Client: What surface of the target does this antibody Fv cover?

Consultant: A patch of loops, with parts of helices and a strand, on a glutaredoxin-like protein from Agaricomycetes. All structures and effects on binding here come from computation, not experiment.

Client: The target sequence is: MGLTLVMAARIPRIPRFTLFSGPNCSLCDIAKGELAKVRKTRSFQLDTINIQDKGQEQWKKKYVYWIPALHLEGKEIAKGRWDAQTVMTALAEWDKKNEQPPAPGTPPTTPQA

The starting design is: VH: EVQLQQSGAELVKPGASVKLSCTASGFSVTSHIFHWVKQRPEQGLEWIGRIYPALGATKYDPKFQGKATITADTSSNTAYLQLSSLTSEDTAVYYCARGTQYDYWGQGTTLTVSS VL: DIVLTQSQKFMSTSVGDRVSVTCKASQNVDNDLAWYQQKPGQSPKALIYSASKRESGVPDRFTGSGSGTDFTLTISNVQSEDLAEYFCQQDNNDGATFGGGTKLEIK

In silico complex, binder last:
């Protein structure tokens, strides 16, 4: 068994969404379906917050008239009525901001005496 | 098909109260927010308030607090606007509208307050 | 409170023209700005939501643009049926406000 040098592959960053929802919300049901469409072509993590739950009073105050609301990595990208294209546009913008620079640790050209 | 059917025109005397209705068809009143909007020719559109029946939440523009009461009845699938202590300033067309982005509007109810 | 100003109360144009209706918000409203069409004798009809998204069934000659405080509804290739009043609107948790409206006459 030789020591195999595994080339460092960049692991795709998995975006995290937070969906703010509530009970008896037809737009929230539609939004979940739209997220399912996005998931057919793009991986993401999804947390769901019911704004009526104990401890969610700040989100209820902010979103009671705007559920479903959607955050991408903590930033609000949509509220009220939105669809898969809204989500894909936000992901494209997030991908551009998170395009990897040249790999960290590209060796400096160090003058070595 | 989504529709909002509002009650018919009202002619009422100053000092009275009136209750206007907005009946939803094609969806449940509990699945959306409903707004009431007042329109007078020279005053434009004025938001009165809204109700989210599923969450038991209401909100009013301060100008209409004490004047307007918004309710909903899930069994009749109807939202209501009650206006009290009517004056000539309440003469207007009143619309109901659905959702956070007002995607459907009722046909309007004309209220005339006249002696 | 957020005030929406439509500085043009009345506009006149011709079939086939391009017109722009403006709306200025007194505070940043991000993209939470909508446009409505109200033809004479009718209730308002939703045209644009979220500043730039067309409602279903709205012709593509209606275009919304802007964000923050400055918004525009552009009507390209104006048609005679576009005779209407156009309102901008914002809505937040504290309530909604409407612009004063812009009446479009078609010559």
């Amino acid at each position: 068994m030789g020591l195999t040098l595994v080339m460092a592959a960049r692991i795709p960053r998995i975006p995290r969404f937070t969906l703010f929802s509530g009970p008896n919300c037809s737009l929230c049901d539609i939004a979940k379906g739209e997220l399912a469409k996005v998931r057919k072509t793009r991986s993401f993590q999804l947390d769901t917050i019911n704004i009526q739950d104990k401890g969610q009073e700040q989100w209820k105050k902010k979103y009671v008239y705007w559920i479903p609301a959607l955050h991408l990595e903590g930033k609000e990208i949509a509220k009220g009525r939105w669809d898969a294209q809204t989500v894909m546009t936000a992901l494209a913008e997030w991908d551009k901001k998170n395009e990897q620079p040249p790999a960290p640790g590209t060796p400096p050209t160090t003058p070595q005496a | 098909e989504v529709q909002l059917q509002q009650s018919g025109a009202e002619l009422v005397k100053p000092g009275a109260s009136v209750k206007l209705s907005c009946t939803a068809s094609g969806f449940s009143v509990t699945s959306h927010i409903f707004h009431w909007v007042k329109q007078r020719p020279e005053q434009g559109l004025e938001w009165i308030g809204r109700i989210y029946p599923a969450l038991g939440a209401t909100k009013y523009d301060p100008k209409f607090q004490g004047k307007a009461t918004i309710t909903a009845d899930t069994s009749s699938n109807t939202a209501y606007l009650q206006l009290s202590s009517l004056t000539s300033e309440d003469t207007a067309v009143y619309y109901c509208a659905r959702g956070t982005q007002y995607d459907y509007w009722g046909q309007g109810t004309t209220l005339t307050v006249s002696s | 409170d957020i005030v929406l100003t439509q500085s043009q109360k009345f506009m006149s144009t011709s079939v086939g023209d391009r017109v722009s209706v403006t709306c200025k918000a007194s505070q940043n409203v991000d993209n939470d700005l909508a446009w409505y069409q109200q033809k004479p004798g009718q209730s308002p009809k939703a045209l644009i939501y979220s500043a730039s998204k067309r409602e279903s069934g709205v012709p593509d000659r209606f275009t919304g643009s802007g964000s923050g405080t400055d918004f525009t509804l552009t009507i390209s290739n104006v048609q005679s049926e576009d005779l209407a009043e156009y309102f901008c609107q914002q809505d937040n948790n504290d309530g909604a406000t409407f612009g004063g409206g812009t009446k479009l006459e078609i010559k």

How are residues named?

Consultant: H: marks the binder's heavy chain and L: its light chain; target residues have no prefix. Numbering is sequential along each chain. The parent is the best design so far.

Client: What comes of L:Asp91 to Glu with L:Ala96 to Ser?

Consultant: Predicted binding is improved, and both changes are kept. The starting design has no reliable placement on the target. Now L:Glu91 rests against Trp66, perhaps thanks to its longer reach, while L:Ser96 makes no lasting contact.

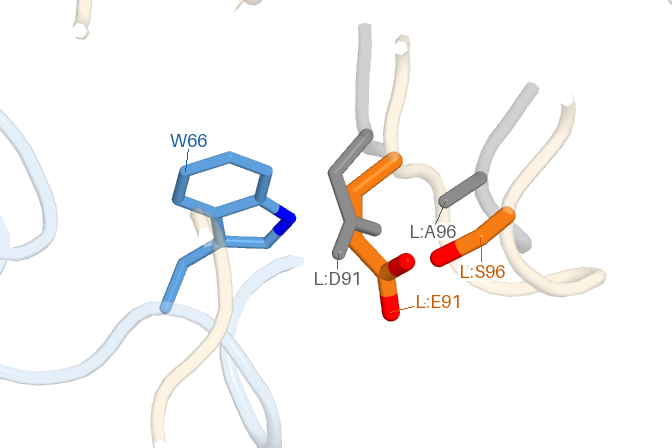
L:Asp91 to Glu and L:Ala96 to Ser with Trp66, showing old side chains in gray, new ones in orange and target residues in blue. Throughout, dashed lines are the polar contacts of just the one model drawn; a bond that most other predictions lack is treated as absent in the text.

Client: And L:Tyr49 to Lys with L:Glu55 to Asp?

Consultant: This is predicted to bind far worse, so the parent stays. In the parent, L:Tyr49 lies against Arg81 and L:Glu55 forms a salt bridge with it. The variant cannot be placed confidently; lysine may repel Arg81, and aspartate may fall short of it.

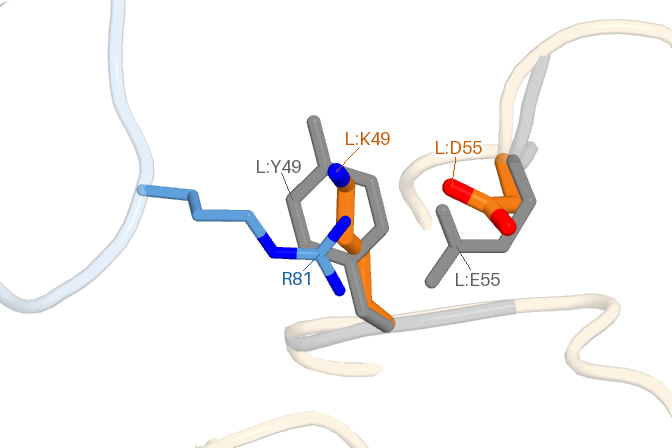
L:Tyr49 to Lys and L:Glu55 to Asp near Arg81, overlaid on the parent's pose.

Client: What about H:Tyr52 to Phe with L:Asn93 to Gly?

Consultant: Predicted binding is reduced, and neither is kept. The tyrosine contacts Val64, and the asparagine hydrogen-bonds to the Lys61 backbone. The variant's placement is uncertain, and losing either the hydroxyl or the amide could be responsible.

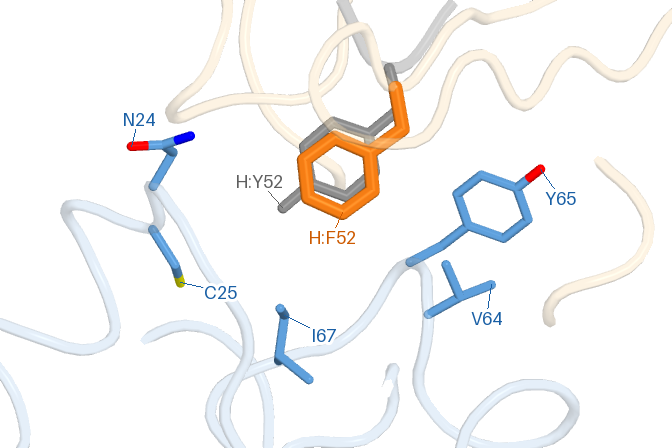
H:Tyr52 to Phe, with Val64, Tyr65 and Ile67.

Client: How does H:Asp103 to Glu with L:Asn93 to Tyr fare?

Consultant: It is computed to be highly unfavorable and is dropped. The parent's H:Asp103 forms a salt bridge with Arg81. No dependable pose emerges: glutamate keeps the charge but may misplace it, and tyrosine may be too bulky for asparagine's spot beside Lys61.

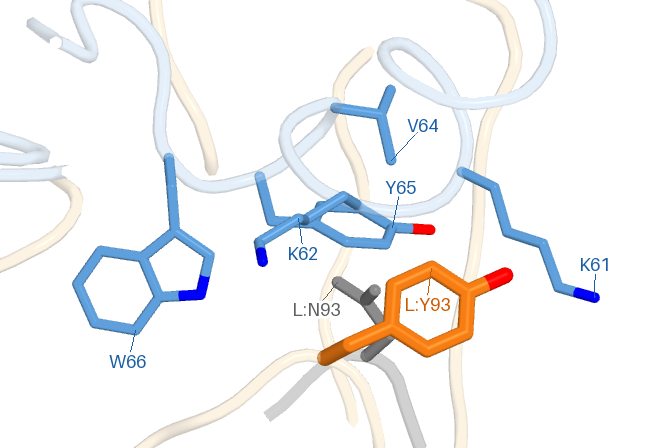
L:Asn93 to Tyr, with Lys61, Lys62 and Trp66.

Client: Next, H:Ser31 to Gly, H:Ala54 to Thr and L:Glu55 to Ile?

Consultant: These are predicted to weaken binding greatly, so the parent stands. The original heavy-chain residues only graze the target around Asn24, whereas L:Glu55 pairs with Arg81. Losing that charge is a plausible cause, though there is no trustworthy pose to check.

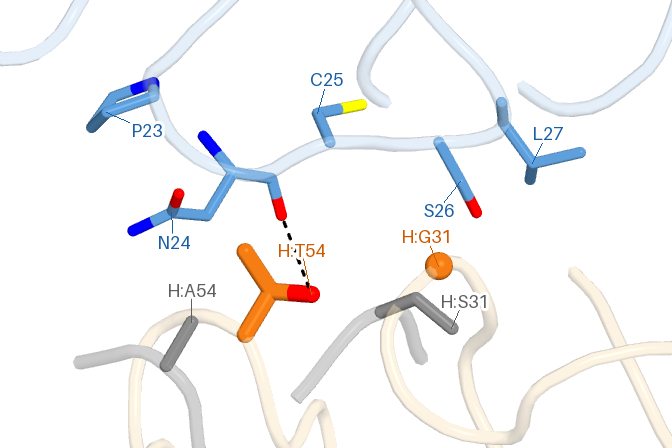
H:Ser31 to Gly and H:Ala54 to Thr near Asn24 and Ser26.

Client: What of L:Asp32 to Asn with L:Glu91 to Asp?

Consultant: Predicted binding is sharply reduced, and both are discarded. Both parent residues lean on Trp66, and L:Asp32 forms a salt bridge with Lys79. Neutralizing one acid and shortening the other probably undermines this patch, and the pose becomes uncertain.

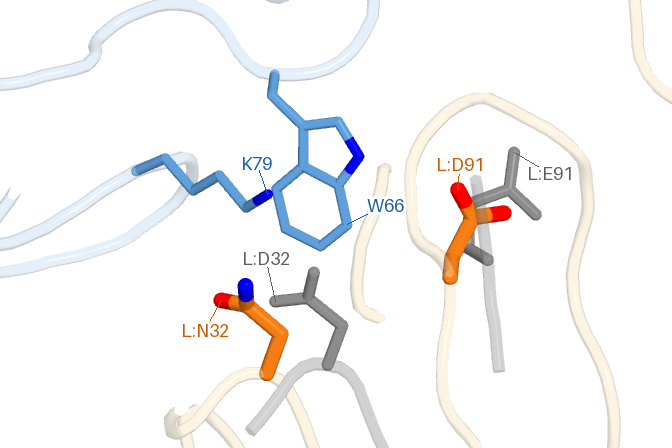
L:Asp32 to Asn and L:Glu91 to Asp, with Trp66 and Lys79.

Client: And H:Ile33 to Glu, H:Arg50 to Tyr and H:Tyr52 to Asn?

Consultant: That variant is predicted to bind much more weakly and is set aside. In the parent, H:Ile33 and H:Arg50 press against Tyr65, and H:Tyr52 against Val64. The variant lacks a settled pose; glutamate and asparagine may suit this largely nonpolar surface poorly.

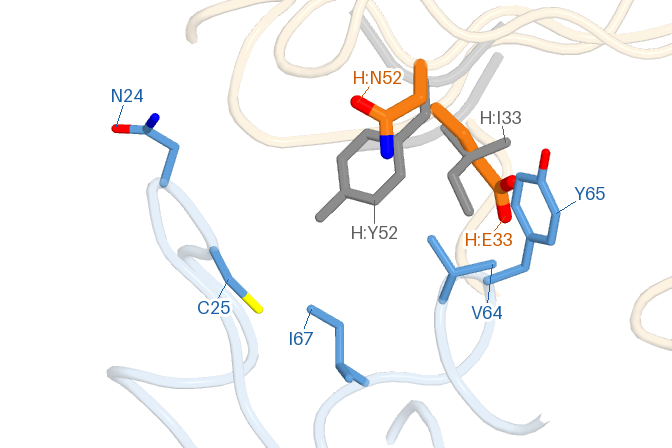
H:Ile33 to Glu and H:Tyr52 to Asn near Val64 and Tyr65, overlaid on the parent's pose.

Client: Suppose L:Asp32 to Asn comes with L:Asn93 to Asp?

Consultant: The pair is predicted to bind worse, leaving the parent in place. Net charge is preserved, but the acid facing Lys79 and the amide bonding to Lys61's backbone are gone, and placement is unreliable. Where the charge sits seems to matter.

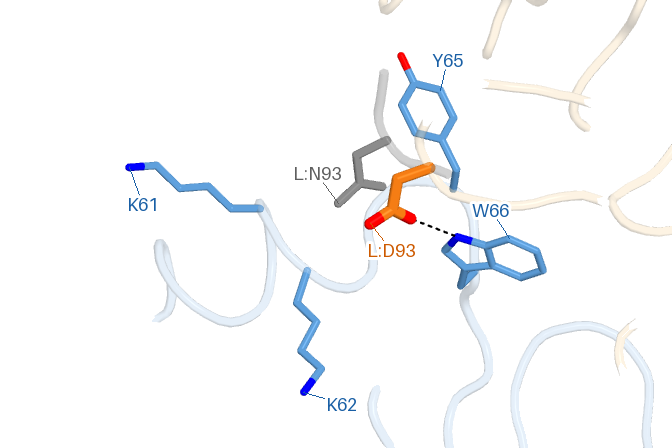
L:Asn93 to Asp, with Lys61, Lys62 and Trp66.

Client: What happens with H:His32 to Tyr and H:Tyr102 to Ile?

Consultant: They are predicted to strengthen binding and join the parent. H:Tyr32 packs against Ser26, which histidine only brushes. H:Ile102 grazes Arg81, where tyrosine has no consistent contact. Nearby, H:Thr100 gains contact with Tyr65 and H:Gln101 hydrogen-bonds to Arg81's backbone, so some benefit may be indirect.

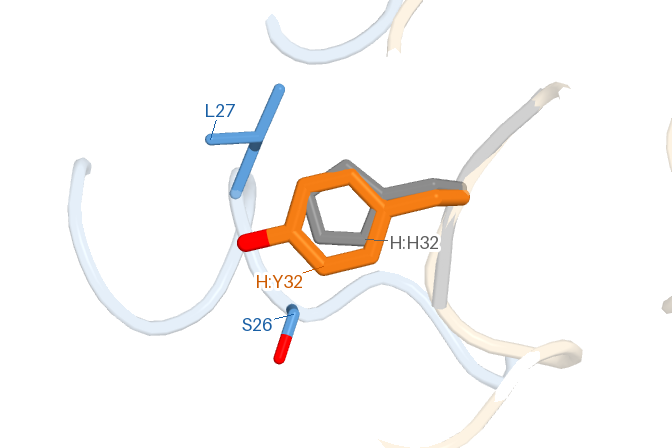
H:His32 to Tyr beside Ser26 and Leu27.

Client: How about H:Ala54 to Ser, H:Leu55 to Phe and H:Thr58 to Ile?

Consultant: This design is predicted to bind more tightly and becomes the parent. Leucine contacts Gln52, while the larger phenylalanine also reaches Ile51, Lys60, Val64 and Ile67. The other two positions touch the target lightly before and after. Broader packing may help, but the trial isolates no single change.

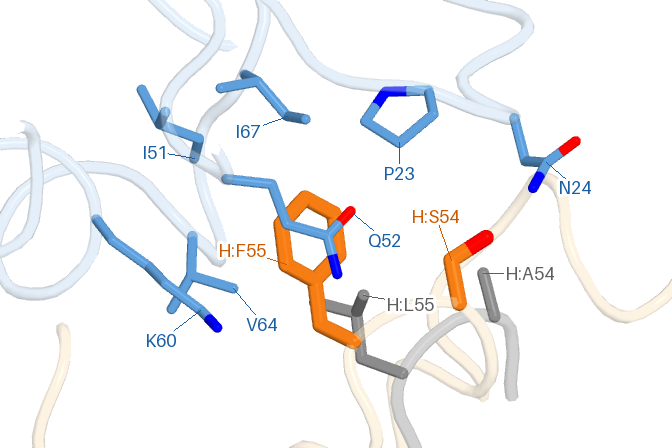
H:Ala54 to Ser and H:Leu55 to Phe, with Asn24, Ile51, Gln52 and Val64.

Client: Then H:Phe55 to Glu with H:Asp103 to Trp?

Consultant: Predicted binding is greatly reduced, so neither stays. No convincing pose remains. Glutamate probably brings charge into the ring's partly hydrophobic site, while tryptophan puts bulk where aspartate now just skims Arg81.

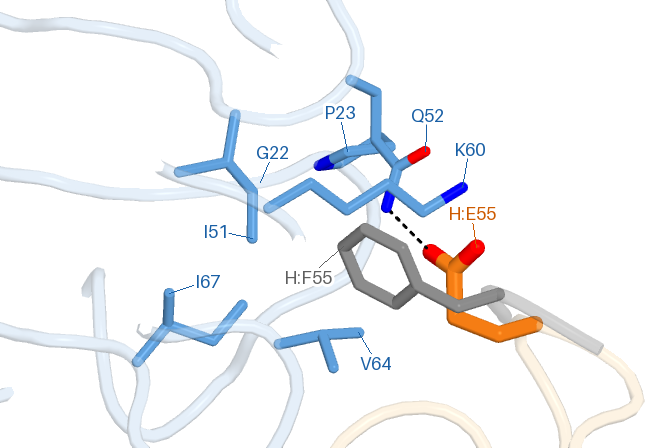
H:Phe55 to Glu, with Ile51, Gln52, Val64 and Ile67.

Client: And H:Ser31 to Gln with H:Ala57 to Asn?

Consultant: Together they are computed to be unfavorable and are not kept. Serine's hydrogen bond to Ser26 gives way to simple packing. H:Asn57 adds Val64 to alanine's Tyr65 contact, while H:Phe55 trades Ile51 and Lys60 for Pro23. The larger side chains may nudge the loops aside.

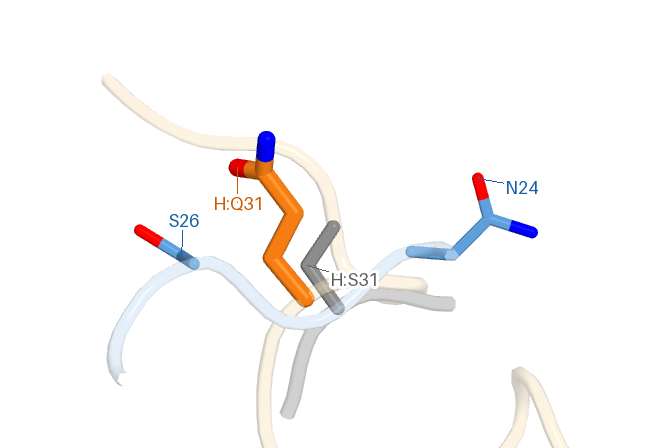
H:Ser31 to Gln beside Asn24 and Ser26.

Client: What does H:Thr100 to Met with H:Gln101 to Gly do?

Consultant: It is predicted to bind better, and both carry forward. Methionine keeps threonine's Trp66 contact but loses its packing and hydrogen bond with Tyr65. Glycine retains a hydrogen bond from its backbone to Arg81, giving up glutamine's second bond and its packing against Trp66 and Arg81. L:Asn93 gains a hydrogen bond to Trp66, but the contacts do not readily explain the improvement.

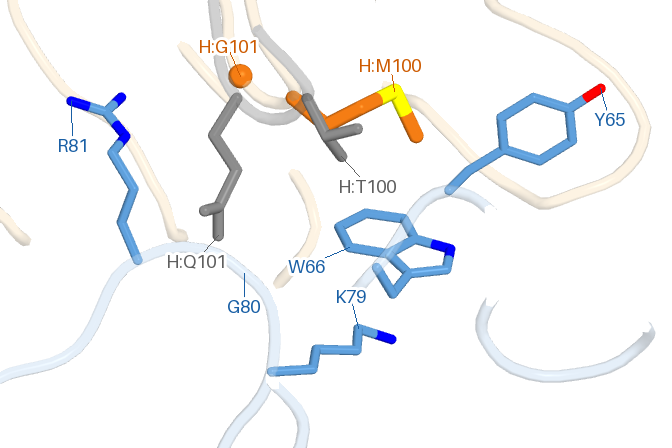
H:Thr100 to Met and H:Gln101 to Gly, with Tyr65, Trp66 and Arg81.

Client: What about H:Thr30 to Ile with H:Phe55 to Leu?

Consultant: The pair is computed to be favorable and is adopted. Isoleucine sits against Asn24, which threonine hardly reaches. Leucine covers Pro23, Gln52 and Val64, a smaller patch than phenylalanine's. L:Asn93 gains a bond to Lys61's backbone, and H:Tyr52 leaves Val64. Whether leucine itself helps is unresolved.

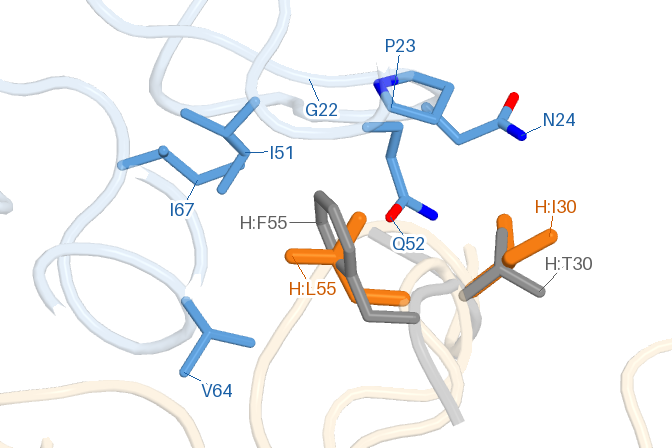
H:Thr30 to Ile and H:Phe55 to Leu, with Pro23, Asn24, Gln52 and Val64.

Client: And H:Tyr52 to Asp with L:Glu55 to Asn?

Consultant: These are predicted to weaken binding severely, and the parent stays. Tyrosine's packing against Ile67 gives way to a faint touch on Val64, and the Arg81 salt bridge becomes a hydrogen bond. H:Met100 gains Tyr65, but H:Leu55 loses Pro23 and L:Asn93 its Lys61 bond. Both the missing ring and the missing charge pair may contribute.

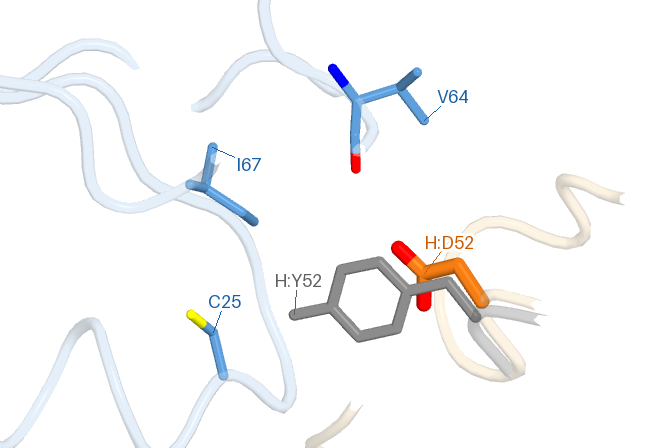
H:Tyr52 to Asp, with Cys25, Val64 and Ile67.

Client: Which design is best overall?

Consultant: The parent formed by H:Thr30 to Ile and H:Phe55 to Leu, which restores the original leucine. It also carries H:Tyr32, H:Ser54, H:Ile58, H:Met100, H:Gly101, H:Ile102, L:Glu91 and L:Ser96. It is predicted to bind far better than the start, with a confidently modelled interface.

Its sequence is: VH: EVQLQQSGAELVKPGASVKLSCTASGFSVISYIFHWVKQRPEQGLEWIGRIYPSLGAIKYDPKFQGKATITADTSSNTAYLQLSSLTSEDTAVYYCARGMGIDYWGQGTTLTVSS VL: DIVLTQSQKFMSTSVGDRVSVTCKASQNVDNDLAWYQQKPGQSPKALIYSASKRESGVPDRFTGSGSGTDFTLTISNVQSEDLAEYFCQQENNDGSTFGGGTKLEIK

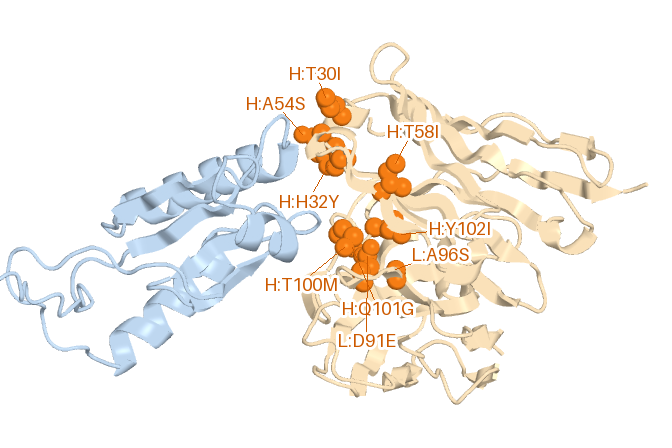
The final complex, with the target in pale blue, the binder in pale orange and side chains that differ from the start as orange spheres.

Client: So what does this target want from a binder?

Consultant: The predictions favor close packing along Val64 to Ile67: H:Ile33, H:Arg50 and a small H:Ala57 against Tyr65; H:Met100, L:Asp32 and L:Glu91 around Trp66; H:Tyr52 against Ile67; and a hydrophobic leucine or phenylalanine at H:55 over Val64.

They also favor acids facing the target's positive charges, L:Asp32 for Lys79 and L:Glu55 for Arg81, with L:Tyr49 and the H:Gly101 backbone also holding Arg81. The L:Asn93 amide bonds to Trp66 and the Lys61 and Lys62 backbones. Along Pro23 to Leu27, small H:Ser31 and H:Ser54 supply hydrogen bonds while H:Ile30 and H:Tyr32 pack.

They disfavor neutralizing or shortening those acids, putting acids at H:33, H:52 or H:55, enlarging H:Ser31 or H:Asp103, and replacing L:Asn93. Because every trial combines changes, each single-position preference remains an inference.